The target is the ribosomal silencing factor RsfS from Gammaproteobacteria.

Target sequence: MTKLLTAAELKDLALASIEELKAQDITVLDVRGKASFTDFMIVASGTSDRHLKAMSNQIHIDAKAAGNPPLSTEGEDTRNWILVDLGDVIVHLMRPEVREMYEIEKLWRIGGNMRTSNHSA

Starting nanobody, numbered sequentially: QVQLVESGGGLVQAGDSLRLACAASGITFSDYAMGWFRQAPGKEREYIARINSDGSITYYADSVKGRYTISRDNAKNTAYLQMNSLKPEDTANYYCAAGIYAVFPGWERGYDYWGQGTQVTVSS

Computed backbone of the complex, before any changes:
Amino acid sequence: MTKLLTAAELKDLALASIEELKAQDITVLDVRGKASFTDFMIVASGTSDRHLKAMSNQIHIDAKAAGNPPLSTEGEDTRNWILVDLGDVIVHLMRPEVREMYEIEKLWRIGGNMRTSNHSA
Amino acid sequence: QVQLVESGGGLVQAGDSLRLACAASGITFSDYAMGWFRQAPGKEREYIARINSDGSITYYADSVKGRYTISRDNAKNTAYLQMNSLKPEDTANYYCAAGIYAVFPGWERGYDYWGQGTQVTVSS
């Protein structure tokens, strides 16, 4: 009987998939108890559109082999931002300039320390 | 209890403008990205626009780019969709949505809360 991966095991699988392909600047956000739809978010940078696509494909292969095929993949046509939805884990694969533009560090602050100060200090 | 309530829909003529509003309660509005989606009868829901939590970043679907403007007023807990140069193909039920982690434009699972919709009908 095949045992389903826990959210933490799925997170580690997705990390291994992108680390094998030399993903850059990997950030993992634990959003359990904060987001209703997932447990972990991974944000990683790629050096080219082909690098992002290759990492997305590797996640698909590895997650499917582990019995957790992706629910969806968004943004493959953008060439600069791909989202892989594994259910309990969301993976954002981004070019660095897109990551900076969309202030992806807000995800880090929300996931780790929910808020930086939004009042005058 | 969280509520998102859309308003401003109605029947208009082609070429007219409409402004939709989405009033939020039960959340810390300034933490949430806001999105607008629409659904025409017999079609899948379509992404329209997204604005990040402080309003500094907007994104539009190609079908409405240049005609629609998303904005927000965090002091009033309200997001807006200004729709100009309306066409009959813009006829749909329009929904607002809110999500802290809704950073990817058009990805619906990132939105935690959804409104009930407001109907926009564009004739002739």

All structures and binding effects here are computational predictions, not measurements.

## Step 1

Problem: Binder S56 grazes target E103, R109 forms a salt bridge with target D85, and D112 hydrogen-bonds to target S36. What do S56N, R109M and D112F do?

Solution: The modelled interaction gets much weaker, with no reliable pose. Methionine and phenylalanine cannot replace those polar bonds, a likely cause.

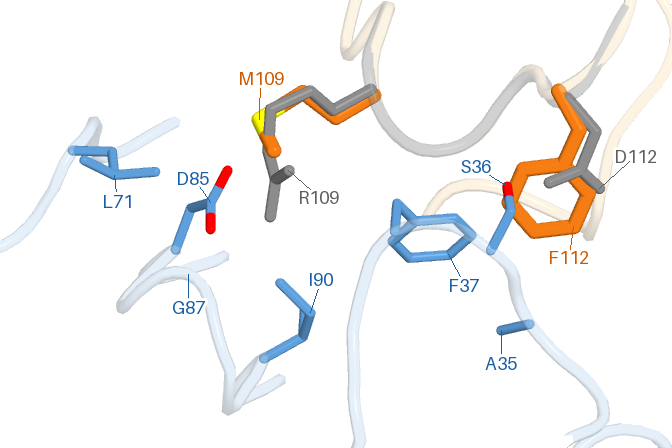
R109M and D112F, overlaid on the parent's pose near target S36, F37 and D85, with old side chains gray, new ones orange and target residues blue. The close-ups each come from a single predicted structure, whose polar contacts are dashed; the discussion ignores those that don't recur across predictions.

## Step 2

Problem: Binder D31 has no steady contact, Y59 brushes target Y102, and F104 lies against target E74, G75, W81 and L83. How do D31W, Y59I and F104N fare?

Solution: They are predicted to be deleterious, and the pose becomes uncertain. Polar asparagine probably suits the greasy W81/L83 patch poorly.

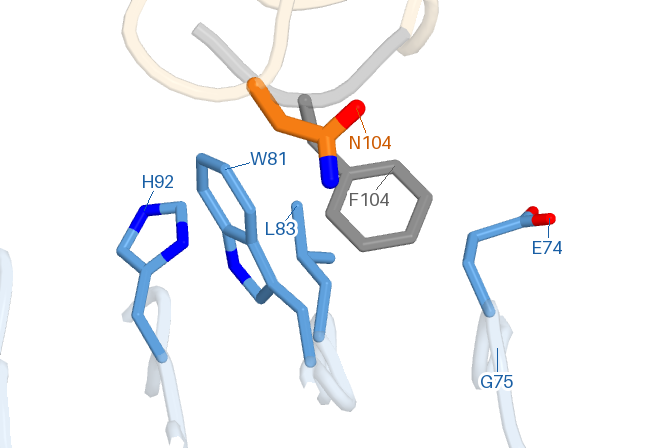
F104N beside target W81 and L83.

## Step 3

Problem: Binder Y101 contacts target V31, A35, F37, M41, L107 and I110, while F104 covers the W81/L83 patch. What follows from Y101F and F104W?

Solution: The modelled interface deteriorates. W104 keeps the same partners, but F101 loses target I110 and binder P105 leaves target W81. The larger ring may crowd the loop.

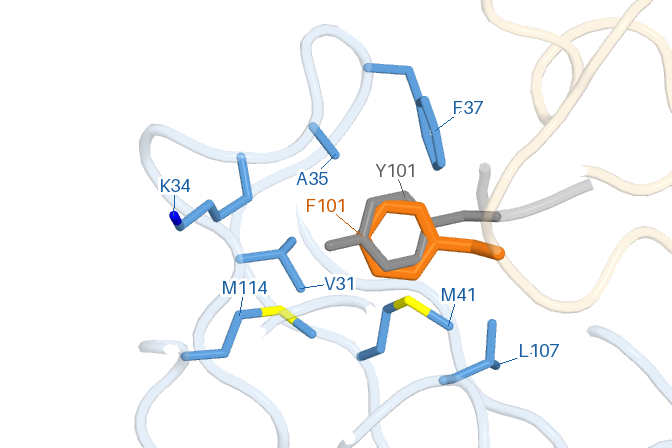
Y101F among target V31, F37, M41 and L107.

## Step 4

Problem: Binder S53 just reaches target K106. R109 pairs with target D85 and hydrogen-bonds to the backbone of target F37 and G87. What about S53I with R109Y?

Solution: The pair is predicted to be strongly deleterious, leaving no dependable pose. Losing the positive charge facing D85 again looks costly.

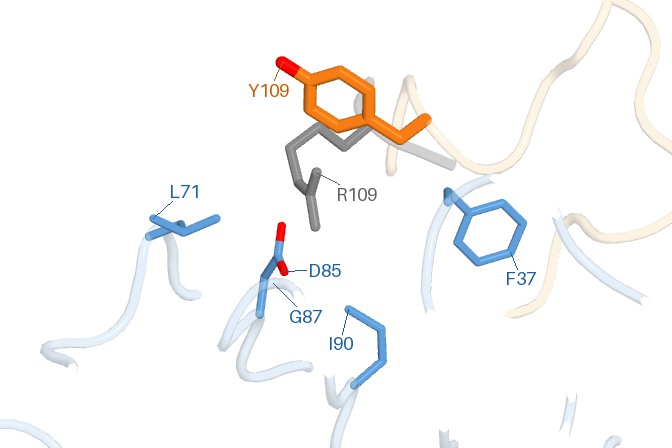
R109Y near target F37, D85 and G87.

## Step 5

Problem: Binder D31 lacks a steady partner, S53 skims target K106, and P105 rests on target W81. What happens with D31T, S53T and P105K?

Solution: The modelled interaction weakens. T31 stays unengaged, T53 grazes target L107, and K105 hardly reaches target D77 and T78. The pose shifts, breaking binder D54's salt bridge to K106, perhaps because proline helped shape CDR3.

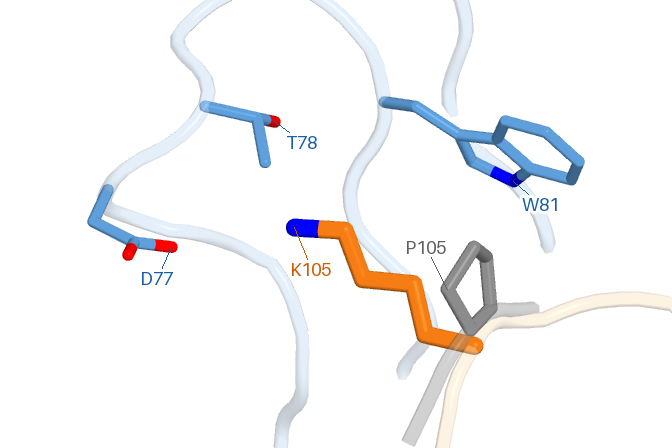
P105K with target D77, T78 and W81.

## Step 6

Problem: Binder S30 makes no lasting contact, whereas F104 sits on target W81 and L83. What is the effect of S30T and F104D?

Solution: The modelled interface deteriorates sharply, and no pose is trustworthy. Aspartate is the likelier cause, bringing negative charge to a hydrophobic patch beside target E74.

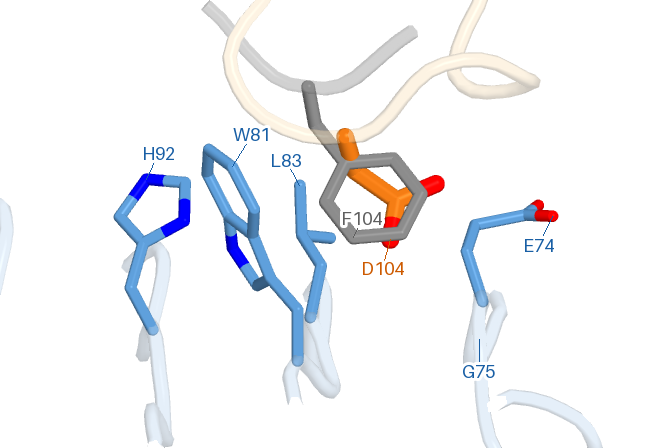
F104D near target E74, W81 and L83.

## Step 7

Problem: Binder D54 pairs with target K106, I100 touches target I110, and D112 bonds to target S36. How do D54Q, I100F and D112V compare?

Solution: Predicted binding is weaker than the parent's. F100 keeps I110, V112 meets target F37, and Q54 only brushes target E103 and K106 in a shifted pose. New contacts elsewhere apparently fail to repay the lost salt bridge and hydrogen bond.

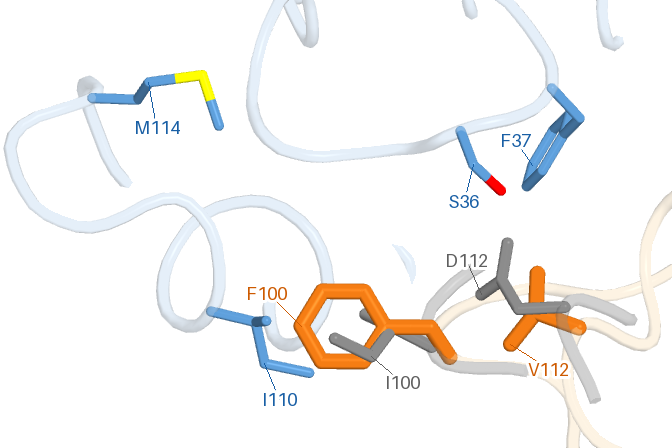
I100F and D112V with target S36, F37 and I110.

## Step 8

Problem: Binder F104 covers target W81 and L83, and R109 pairs with target D85. What do F104L and R109Y bring?

Solution: The modelled interaction becomes far weaker, without a credible pose. R109Y also featured in step 4's decline, so leucine itself cannot be judged.

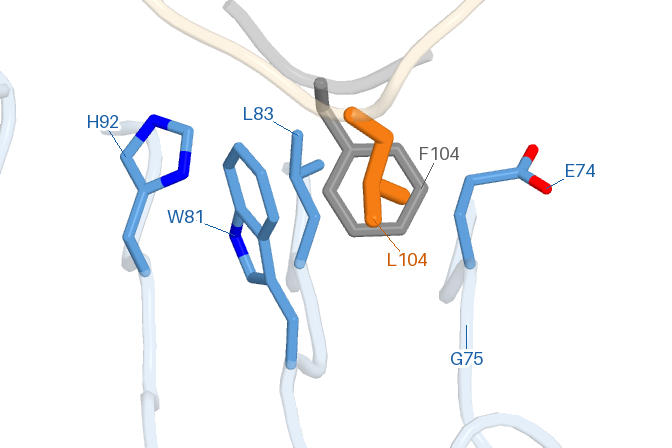
F104L beside target W81 and L83.

## Step 9

Problem: Next to binder F104 on its patch, W107 contacts target F37, E74, L83 and I90 and hydrogen-bonds to D85. Where do F104T and W107L lead?

Solution: They are predicted to be highly deleterious, and the pose is unresolved. Shrinking both aromatics probably leaves much hydrophobic surface uncovered.

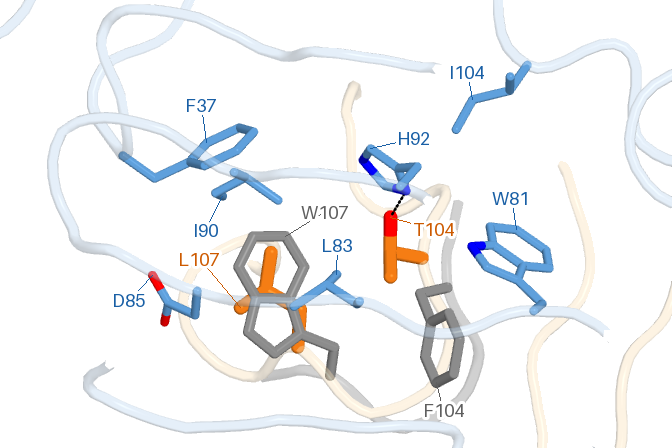
W107L and F104T among target F37, W81, L83 and I90.

## Step 10

Problem: Binder D54 pairs with target K106, and V103 touches target W81 and L107. What comes of D54W and V103L?

Solution: The change is predicted to be neutral, so the parent stays. W54 lies against target K106 and I110, while L103 additionally reaches target M41, H92 and I104. Extra packing may offset the missing salt bridge.

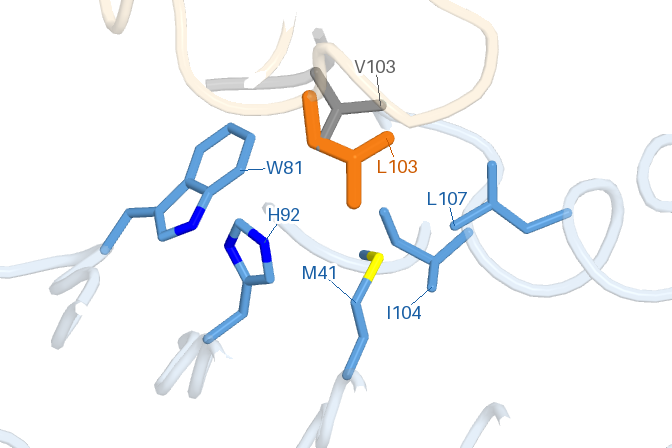
V103L among target M41, W81, H92, I104 and L107.

## Step 11

Problem: Binder D31 has no regular partner, I57 contacts target Y102 and E103, and R109 bonds to target D85 and nearby backbone. What do D31W, I57V and R109K do?

Solution: The modelled interface improves, and all three carry forward. W31 gains target I110, V57 keeps its partners, and K109 retains the salt bridge and leans on target F37 without the backbone bonds. Added hydrophobic contact with preserved charge plausibly helps, though no mutation is isolated.

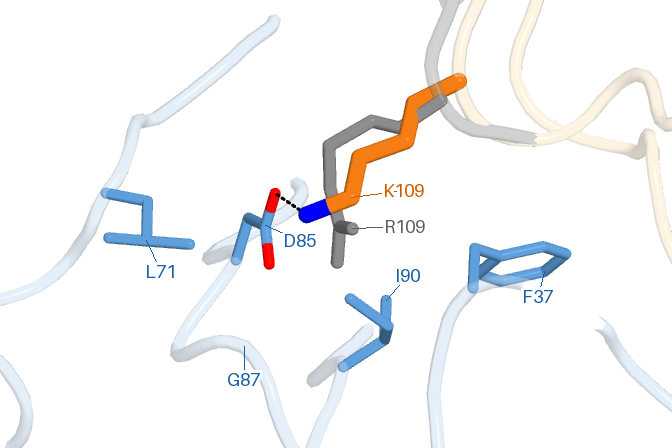
R109K beside target F37 and D85.

## Step 12

Problem: In the new parent, binder Y59 rests on target Y102, and F104 on target E74, W81 and L83. How do Y59E and F104Y perform?

Solution: They are predicted to be beneficial and join the parent. Both positions keep their partners, and Y104 adds a hydrogen bond to the target's G75 backbone. Gaining that bond without sacrificing packing may contribute.

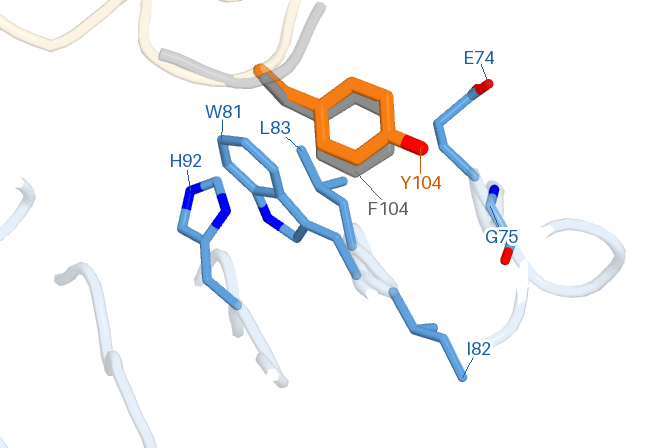
F104Y with target G75, W81 and L83.

## Step 13

Problem: Binder D54 pairs with target K106 close to the like-charged E103, while Y104 contacts target E74, W81 and L83 and bonds to G75. What follows from D54E and Y104M?

Solution: The modelled interaction gets stronger, and both are kept. E54 preserves the same neighbours and salt bridge. M104 holds only W81 and L83, and binder S56 loses a hydrogen bond to K106. These contacts do not explain the gain.

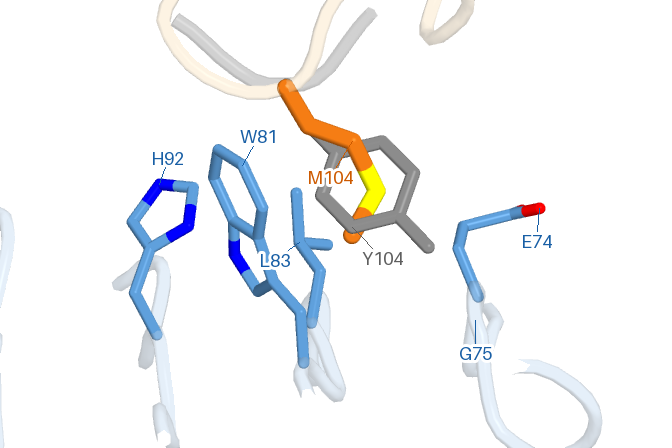
Y104M beside target W81 and L83.

## Step 14

Problem: Binder R50 grazes target Y102, G110 grazes target F37, and Y101 contacts target V31, K34, F37 and M41. What about R50K, Y101I and G110H?

Solution: The modelled interface deteriorates greatly, with no settled pose. Isoleucine may underfill the tyrosine's site, or replacing glycine may strain the loop.

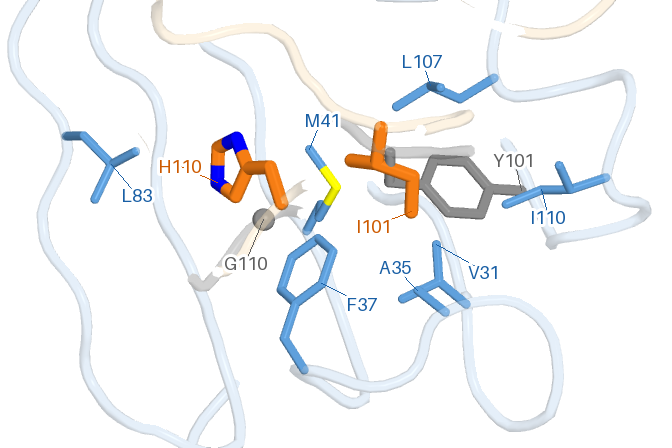
Y101I among target V31, F37 and M41.

## Step 15

Problem: Binder P105 touches target W81 and Y102, and W107 spans target F37, E74, L83, D85 and I90. What results from P105F and W107E?

Solution: Predicted binding falls steeply, and the pose is unreliable. Glutamate probably forfeits the ring's packing while repelling E74 and D85.

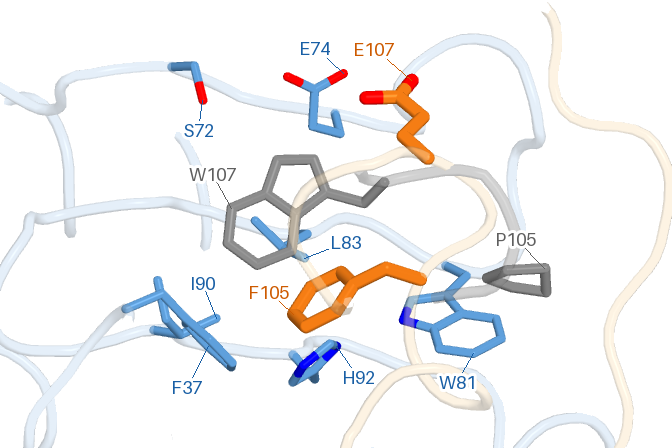
P105F and W107E, overlaid on the parent's pose near target F37, E74, W81 and L83.

## What the predictions favor

The best design, from step 13, carries D31W, D54E, I57V, Y59E, F104M and R109K. Its modelled interface is confident and far better than the starting one.

Final sequence: QVQLVESGGGLVQAGDSLRLACAASGITFSWYAMGWFRQAPGKEREYIARINSEGSVTEYADSVKGRYTISRDNAKNTAYLQMNSLKPEDTANYYCAAGIYAVMPGWEKGYDYWGQGTQVTVSS

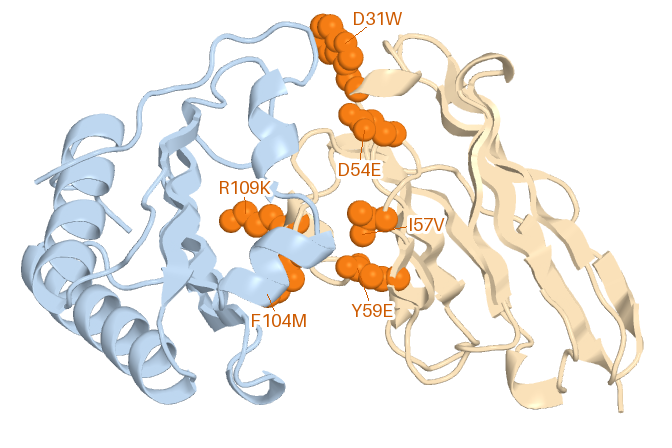
The final complex, with the target pale blue, the binder pale orange and mutated side chains as orange spheres.

The predictions favor a hydrophobic CDR3 core: tyrosine at binder 101 against target V31, F37 and M41, an aliphatic residue at 103 and proline at 105 against W81, and tryptophan at 107 over F37, L83 and I90. Binder 104 needs to cover target W81 and L83, as phenylalanine, tyrosine and methionine do.

Around this core, they favor a positive charge at binder 109 for target D85, aspartate at 112 for target S36, and tryptophan at 31 for target I110. At 54, an acid pairs with target K106, although tryptophan is tolerated alongside V103L.

They disfavor small polar residues at binder 104, an uncharged 109, and replacing Y101, P105 or W107. Every step combines mutations, so these individual preferences remain inferences.